# A nanobody against a nuclear transport factor 2 family protein

A binding site built mainly from β-strands poses a mixed chemical problem: nonpolar side chains lie beside charged ones, and a binder must cover the former without stranding the latter away from water. The target here, a nuclear transport factor 2 family protein from Alphaproteobacteria, presents such a surface to a 114-residue nanobody.

Target sequence: MDAEAVFRIEHACARLIRHYANLNDAGRWEDVADLYTEDAIFCRPSAPDEEIHGRAAILSSFLARPGRMTCHLVTNIVVDVASDREAAAFSRIVLYQADPAPDGPVARHTLAQPLIGTFTDRLVLLKAGWRFSERRGSLTIR

Starting nanobody: QVQLVESGGGLVQAEGSLRLSCLVSGDFSRIAIEGWYRQAPGKQREFVARIEPYGGKYYADSVRGRFTISKDNSKKTLYLQMGSLQPEDTAVYYCRLTSFRSYWGQGTQVTVSS

In silico complex, binder last:
């Protein structure tokens, strides 16, 4: 695979990872789930040993979450390209959480510290674009 | 194709130690999760320990403080140093590598006598 194809795939995968975080923070759960393949595996950072199998189960897990305001800052994205259709990625996440503000869009911090975690991902190219086939979270600092 | 071969299992007395090895061959991404799982008779396979990309190490609560996972990239070998072994640690131990695909070894038996 030539260097230009590798660069383009690295960019597309990194964009997907950033986009996922923005959709997640917006609570657009159907759009987040649509970034997974039908038979994908997701592991929550808070329960990294528990595999959630399939897009439908992943969506159900998002819909069951209590309401919170979140901000996921994604950094240190590294993409390793296997072929024109497969890649692996690593990223770090800084997560701030707050209760929803009763009177506006700007929330205040609770006493909670930000969470620092990672995602280790497998990505595949489908007709509709790149999708997560696996997204495995873990916590580093809580 | 990735292959995983475990070794170092055996019979050990309670409070003893063993080091398991997993030789990894084949082509795989450096962005990989490498780990150990175990299965006792009549039980489901359970997580023991893993190393994430860039060195994060995680342990099941039942083994924390007693087991140490490590790897030697020059030897392409994943290790599990098991200390303070108890009869409840008796199981077949499997290494796992999750890269572009998930791969498992055939397992190695660890038996801890009382």
């Amino acid at each position: 695979m030539d260097a230009e194809a590798v660069f383009r795939i690295e960019h597309a995968c990194a964009r997907l990872i950033r986009h996922y975080a923005n959709l997640n923070d917006a609570g657009r759960w159907e759009d987040v789930a649509d970034l997974y393949t039908e038979d994908a595996i997701f592991c929550r950072p808070s329960a990294p040993d528990e595999e959630i199998h399939g897009r439908a189960a992943i969506l159900s897990s998002f819909l069951a979450r209590p309401g919170r305001m979140t901000c996921h800052l994604v950094t240190n994205i590294v993409v390793d390209v296997a072929s024109d259709r497969e890649a692996a990625a690593f990223s770090r996440i800084v997560l701030y959480q707050a209760d929803p503000a009763p009177d506006g869009p700007v929330a205040r911090h609770t006493l909670a510290q930000p969470l620092i975690g990672t995602f280790t991902d497998r990505l595949v190219l489908l007709k509709a674009g790149w999708r997560f086939s696996e997204r495995r979270g873990s916590l580093t600092i809580r | 194709q990735v292959q995983l071969v475990e070794s170092g299992g055996g019979l050990v007395q309670a409070e003893g130690s063993l080091r398991l090895s997993c030789l990894v061959s084949g082509d795989f991404s450096r962005i990989a999760i490498e780990g150990w799982y175990r299965q006792a008779p009549g039980k489901q396979r359970e997580f023991v320990a893993r190393i994430e990309p860039y060195g994060g190490k995680y342990y099941a609560d039942s083994v924390r403080g007693r087991f140490t996972i490590s790897k030697d990239n020059s030897k392409k070998t994943l290790y599990l140093q098991m200390g303070s072994l108890q009869p409840e640690d008796t199981a077949v131990y499997y290494c796992r590598l999750t890269s572009f695909r998930s791969y498992w070894g055939q397992g190695t038996q660890v038996t801890v006598s009382s």

Structures and outcomes alike are computed, and none has been confirmed by experiment. Each candidate is made from, and compared with, the best design so far, called the baseline. Numbering is sequential along each chain rather than following an antibody scheme, and residues belong to the nanobody unless labelled as the target's.

## CDR1 and CDR2 on the strands

The first candidate has valine in place of Ile31 and serine in place of Pro53. Ile31, in CDR1, covers target Val78, Val79, Asp80, Ala88, Ala89 and Phe90, while Pro53, in CDR2, rests on target Phe90 and Thr120. The bottom line is predicted binding about the same, so the baseline stays. Val31 reaches only target Ala88, Ala89 and Phe90, and Ser53 makes no lasting contact. A new hydrogen bond from Arg50 to the backbone of target Gly137 may compensate.

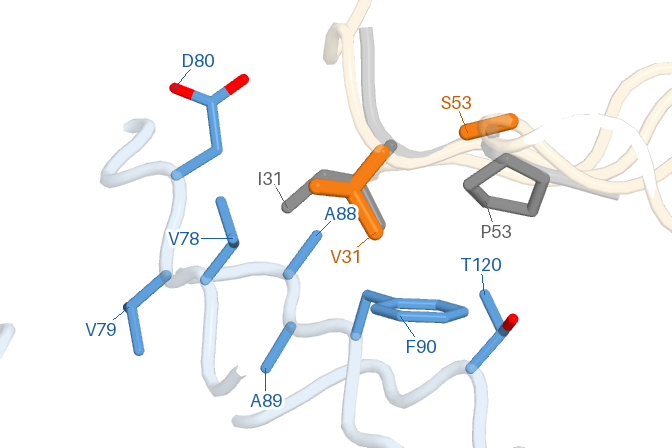
Valine in place of Ile31 and serine in place of Pro53, with old side chains gray, new ones orange and target residues, including Ala88, Phe90 and Thr120, blue. Each close-up shows one of several predicted models, with close polar atoms joined by dashes; some don't hold up in repeat predictions, and the text doesn't count them.

Lysine in place of Arg30 alters a CDR1 residue that only grazes target Asp80. The substitution is essentially neutral for predicted affinity and is not kept. Lys30 grazes the same aspartate, suggesting that either positive side chain serves here.

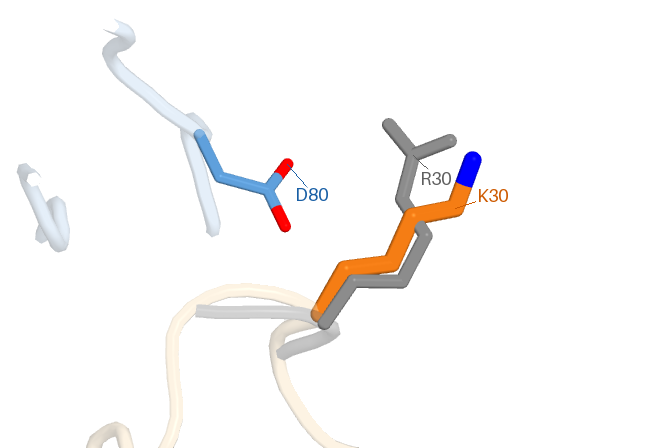
Lysine in place of Arg30, beside target Asp80.

Leucine in place of Pro53 replaces the ring lying against target Phe90 and Thr120. Computed binding is far weaker, and the complex cannot be modelled reliably. Since serine is tolerated alongside Val31, leucine may simply be too large for this position.

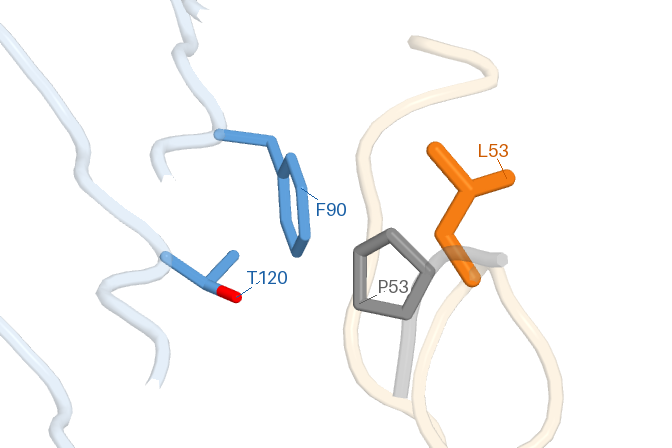
Leucine in place of Pro53, with target Phe90 and Thr120.

## CDR3 and the end of CDR2

Tyrosine in place of Ser99 enlarges a CDR3 residue that brushes target Arg122. The net prediction is poorer binding. Tyr99 meets target Ala88, Thr98 gains target Arg136 and Phe100 gains target Glu86, while Ile31 loses target Val79. These contacts do not readily explain the decline.

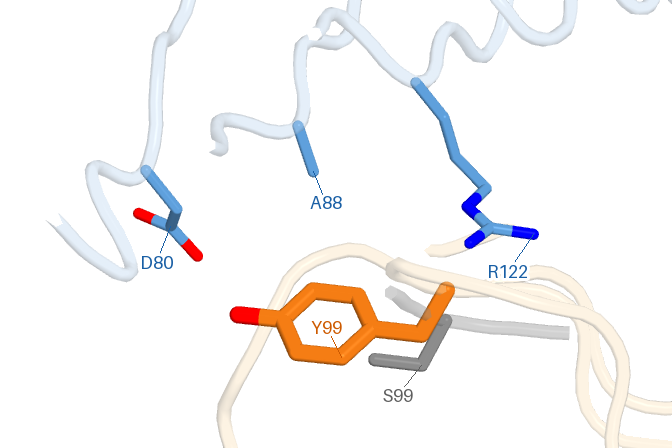
Tyrosine in place of Ser99, with target Asp80, Ala88 and Arg122.

The next candidate has alanine in place of Gly56 and lysine in place of Tyr58, both in CDR2. Gly56 has no stable partner, whereas Tyr58 lies against target Ser138 and Leu139 and hydrogen-bonds to the latter's backbone. The substitutions enhance predicted affinity, and both enter the baseline. Lys58 keeps the backbone bond without the ring's packing, and Ala56 stays off the target. Arg50 loses its contact with target Pro48, and Glu52 its bond to target Thr118. Alanine may stiffen the loop, or lysine may suit this generally acidic site, but their effects cannot be separated.

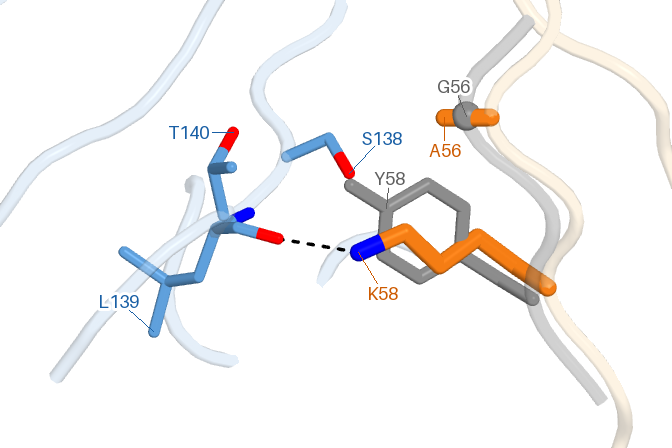
Lysine in place of Tyr58 and alanine in place of Gly56, with target Ser138, Leu139 and Thr140.

## CDR3 and CDR1 near the target's charged residues

Threonine in place of Arg96 removes a CDR3 charge that forms a salt bridge with target Glu51 but also lies near target Arg136. The computed result is weaker binding. Thr96 has no steady partner, although Ser102 gains a hydrogen bond to target Arg122. The salt bridge apparently outweighs the nearby repulsion.

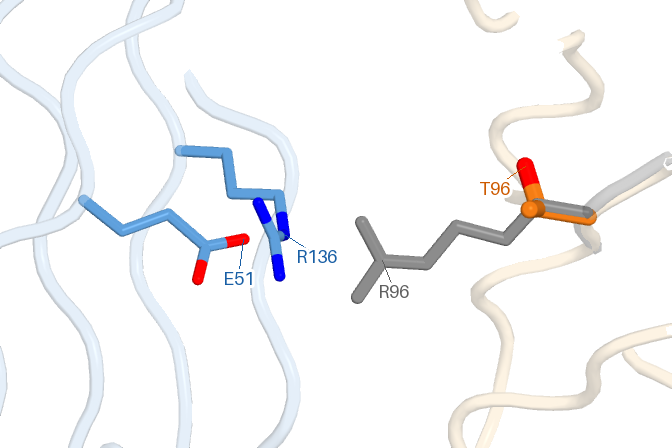
Threonine in place of Arg96, with target Glu51 and Arg136.

Aspartate in place of Arg96 reverses that charge, and comes with tyrosine in place of Ser29, a CDR1 residue hydrogen-bonded to target Asp80. The bottom line is far poorer predicted binding. No dependable arrangement of the complex emerges. Aspartate could repel target Glu51, and the bulky tyrosine may add its own penalty.

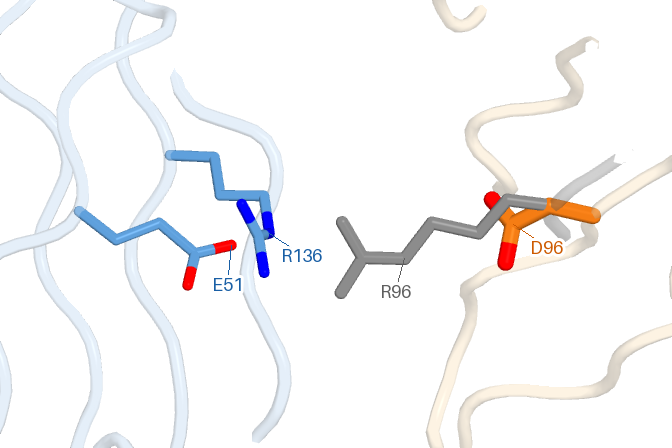
Aspartate in place of Arg96, with target Glu51 and Arg136.

Tyrosine in place of Phe28 is paired with isoleucine in place of Thr98. Phe28, in CDR1, makes no lasting contact, and Thr98, in CDR3, skims target Arg122, Glu134 and Arg136. The substitutions enhance modelled affinity and are both carried forward. Ile98 settles against target Arg136, plausibly along its hydrocarbon stem. Tyr28 remains out of contact, though it could contribute through loop shape.

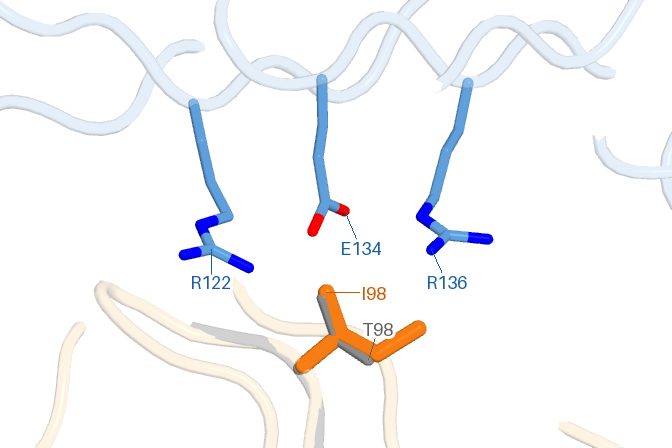
Isoleucine in place of Thr98, with target Arg122, Glu134 and Arg136.

## The alanine-rich patch and target Asp80

Leucine in place of Phe100 removes a CDR3 ring spread across target Asp80, Val81, Ala82, Ala87 and Ala88, at a position whose backbone bonds to target Arg122. Computed binding is tighter, and the mutation joins the baseline. Leu100 keeps the backbone bond but touches only target Ala82 and Ala87. Ile31 loses target Val79, and Arg101 comes near the like charge of target Arg122. The contacts alone do not explain the gain, though leucine may fit the alanines with less strain.

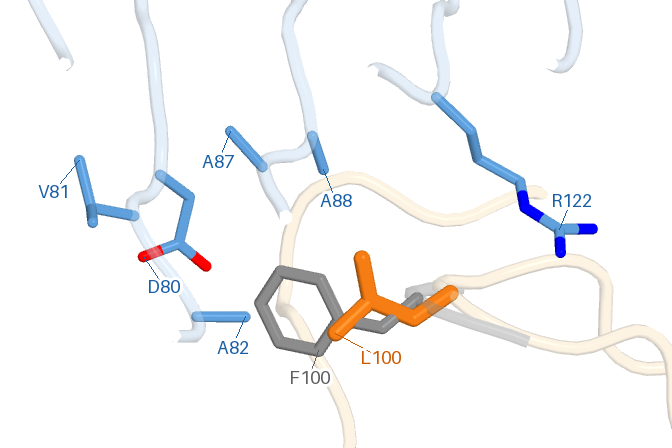
Leucine in place of Phe100, with target Ala82, Ala87, Ala88 and Arg122.

Threonine in place of Ile31 introduces a hydroxyl where isoleucine covers target Val78, Asp80, Ala88, Ala89 and Phe90. The upshot is poorer predicted binding. Thr31 retains only target Ala89 and Phe90, and Arg101 moves away from target Arg122. Similarly sized valine is tolerated in the earlier pairing, so polarity is a likelier cause than size alone.

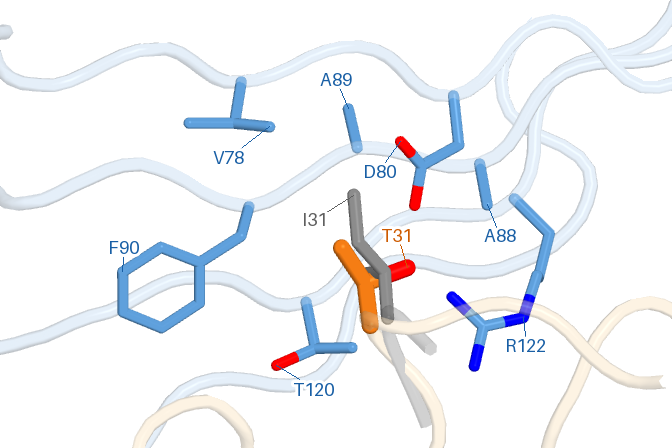
Threonine in place of Ile31, with target Val78, Asp80, Ala88, Ala89 and Phe90.

Lysine in place of Ser29 and alanine in place of Ser99 remove two hydroxyls, the first serine bonded to target Asp80 and the second brushing target Arg122. The substitutions reduce predicted affinity. Lys29 forms no salt bridge and only grazes the aspartate, while Ala99 keeps its marginal contact. The lost hydrogen bond is a plausible, though not isolated, cause.

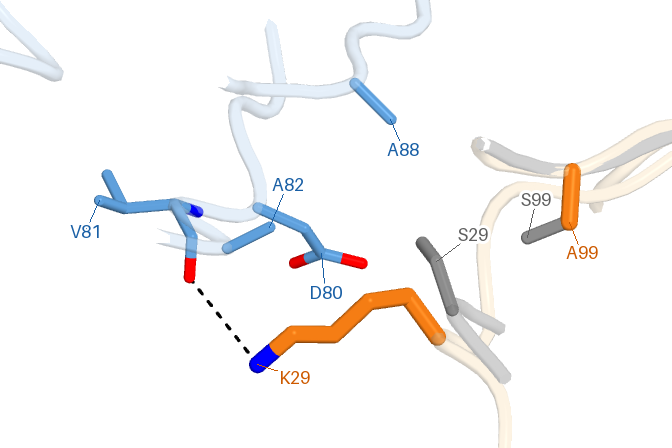
Lysine in place of Ser29 and alanine in place of Ser99, with target Asp80, Val81, Ala82 and Ala88.

Glycine in place of Ser29 again removes the partner of target Asp80, now with phenylalanine in place of Leu100, which sits on target Ala82 and Ala87. Computed binding is weaker. Gly29 scarcely reaches the aspartate, although the Arg30 backbone bonds to it, and Phe100 adds contacts with target Asp80 and Ala88. Undoing the leucine mutation probably accounts for at least part of the loss.

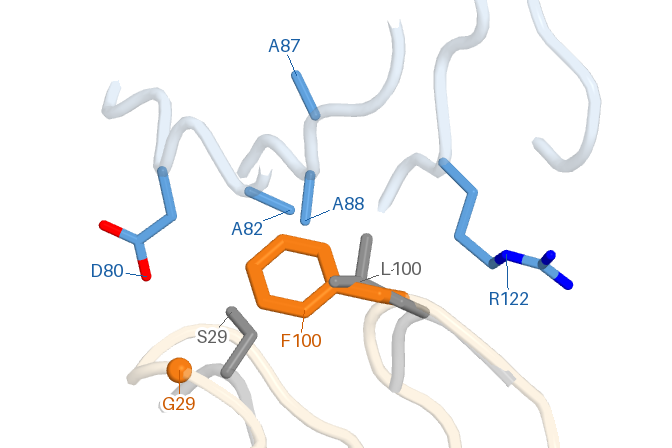
Phenylalanine in place of Leu100 and glycine in place of Ser29, with target Asp80, Ala82, Ala87 and Ala88.

## Around target Phe90 and Thr120

Tryptophan in place of Tyr54 enlarges the CDR2 ring on target Phe90, while isoleucine in place of Leu100 shifts the branch point over target Ala82 and Ala87. The bottom line is poorer modelled binding. Trp54 adds target Val78, Ile100 adds target Glu86 and Ala88, Ile31 regains target Val79, and Arg30 forms a salt bridge with target Asp80. This broader footprint leaves the decline unexplained.

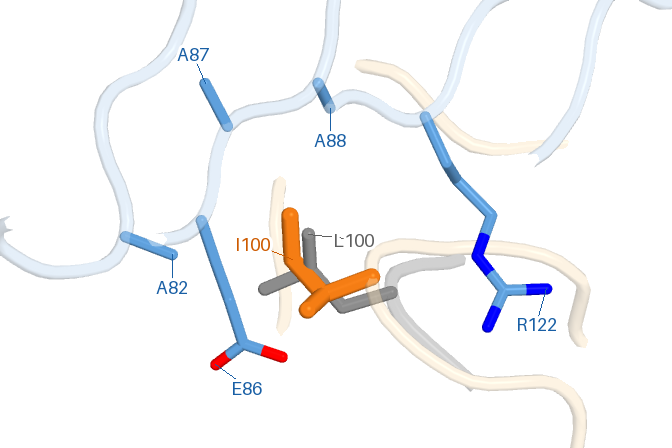
Isoleucine in place of Leu100, with target Ala82, Glu86, Ala87 and Ala88.

Isoleucine in place of Ser29 and arginine in place of Tyr54 alter the partners of target Asp80 and Phe90, respectively. The substitutions sharply reduce predicted affinity. Ile29 trades the hydrogen bond for contact with target Ala88, and Arg54 still lies against target Phe90. Losing both a polar bond and an aromatic pairing may explain the large effect.

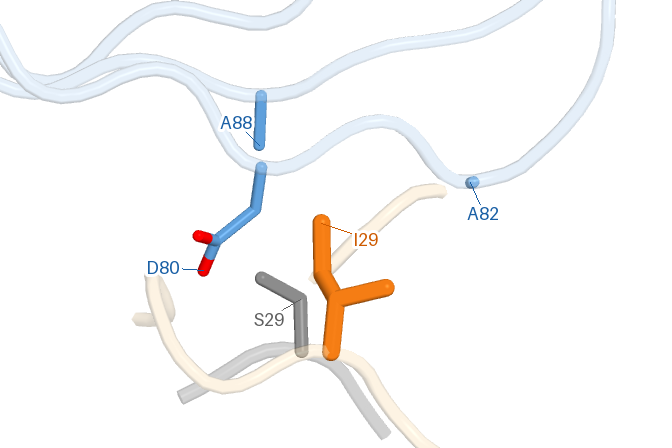
Isoleucine in place of Ser29, with target Asp80, Ala82 and Ala88.

Alanine in place of Ser29 and aspartate in place of Tyr54 change the same two contacts. The computation gives weaker binding. Ala29 merely brushes target Ala88, while Asp54 stays on target Phe90 and forms a salt bridge with target Arg92. That bridge seemingly cannot repay the loss of the serine hydroxyl, the ring, or both.

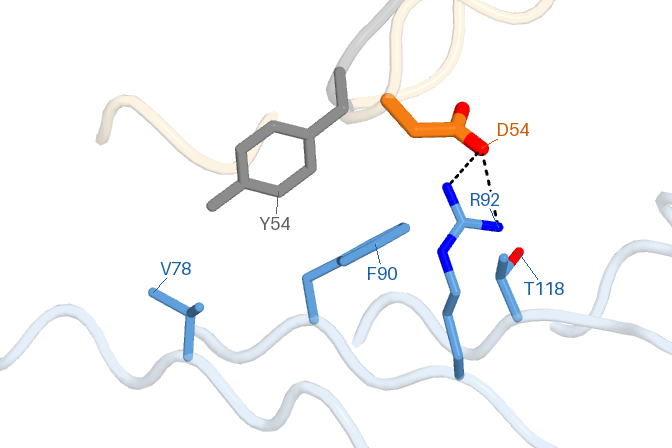
Aspartate in place of Tyr54, with target Phe90 and Arg92.

Tryptophan in place of Ile33, a CDR1 residue against target Thr120 and Arg136, comes with glutamate in place of Leu100, which covers target Ala82 and Ala87. The overall prediction is poorer binding. Trp33 extends to target Pro48 and Gly137 and hydrogen-bonds to target Thr120. Glu100 loses the alanines and the backbone bond to target Arg122, from which Arg101 also withdraws. A carboxylate probably suits the nonpolar patch poorly, but tryptophan may share the responsibility.

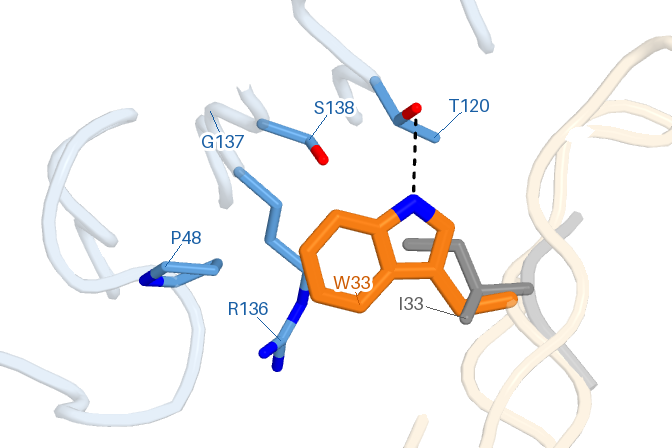
Tryptophan in place of Ile33, with target Pro48, Thr120, Arg136 and Gly137.

Threonine in place of Pro53 and serine in place of Tyr54 remove two rings from target Phe90, the proline also touching target Thr120. The substitutions greatly reduce expected affinity. Both new residues still reach target Phe90, Thr53 hydrogen-bonds to target Thr120, and Leu100 gains target Ala88. Small polar groups likely shield the phenylalanine less well, and the loop may loosen without proline.

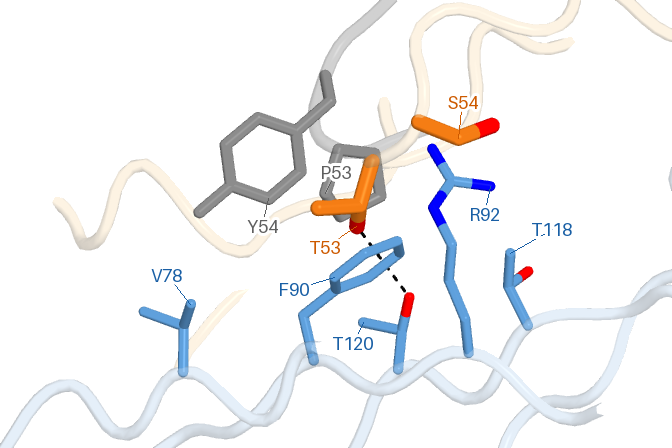
Threonine in place of Pro53 and serine in place of Tyr54, with target Phe90 and Thr120.

## The whole interface

The best design carries Tyr28, Ala56, Lys58, Ile98 and Leu100. Its interface is modelled with confidence, and its predicted binding is far better than that of the starting nanobody.

Final sequence: QVQLVESGGGLVQAEGSLRLSCLVSGDYSRIAIEGWYRQAPGKQREFVARIEPYGAKKYADSVRGRFTISKDNSKKTLYLQMGSLQPEDTAVYYCRLISLRSYWGQGTQVTVSS

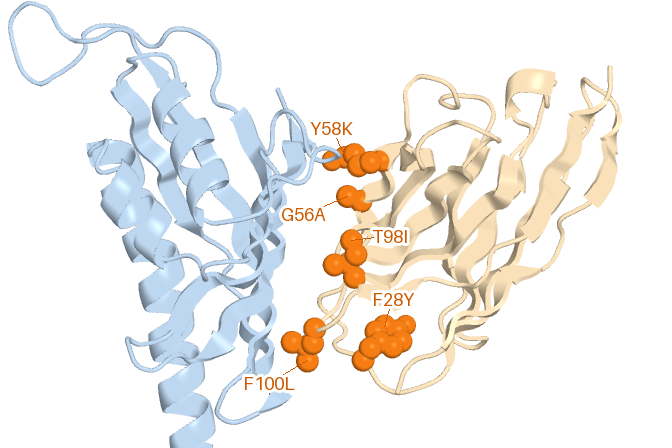
The final complex, with the target pale blue, the nanobody pale orange and side chains that differ from the start as orange spheres.

The predictions favor nonpolar cover for the strands: Ile31 over target Val78 and Ala88 to Phe90, Pro53 and Tyr54 on target Phe90, Ile33 and Ile98 along target Arg136, and leucine rather than phenylalanine at position 100 on target Ala82 and Ala87.

Around these, they favor matched polar partners. Arg96 pairs with target Glu51, Arg50 with target Asp49 and Arg101 with target Glu86, although only the first is tested by mutation. Ser29 hydrogen-bonds to target Asp80, Glu52 to target Ser138, and Lys58 to target Ser138 and the Leu139 backbone. Evidence at positions 29, 33, 54, 58 and 98 comes only from paired mutations.

The predictions disfavor leucine at 53, a polar residue at 31, tyrosine at 99 and loss of the positive charge at 96, and every candidate replacing Ser29 or Tyr54 falls behind. On this surface, added contacts alone are a poor guide to predicted affinity.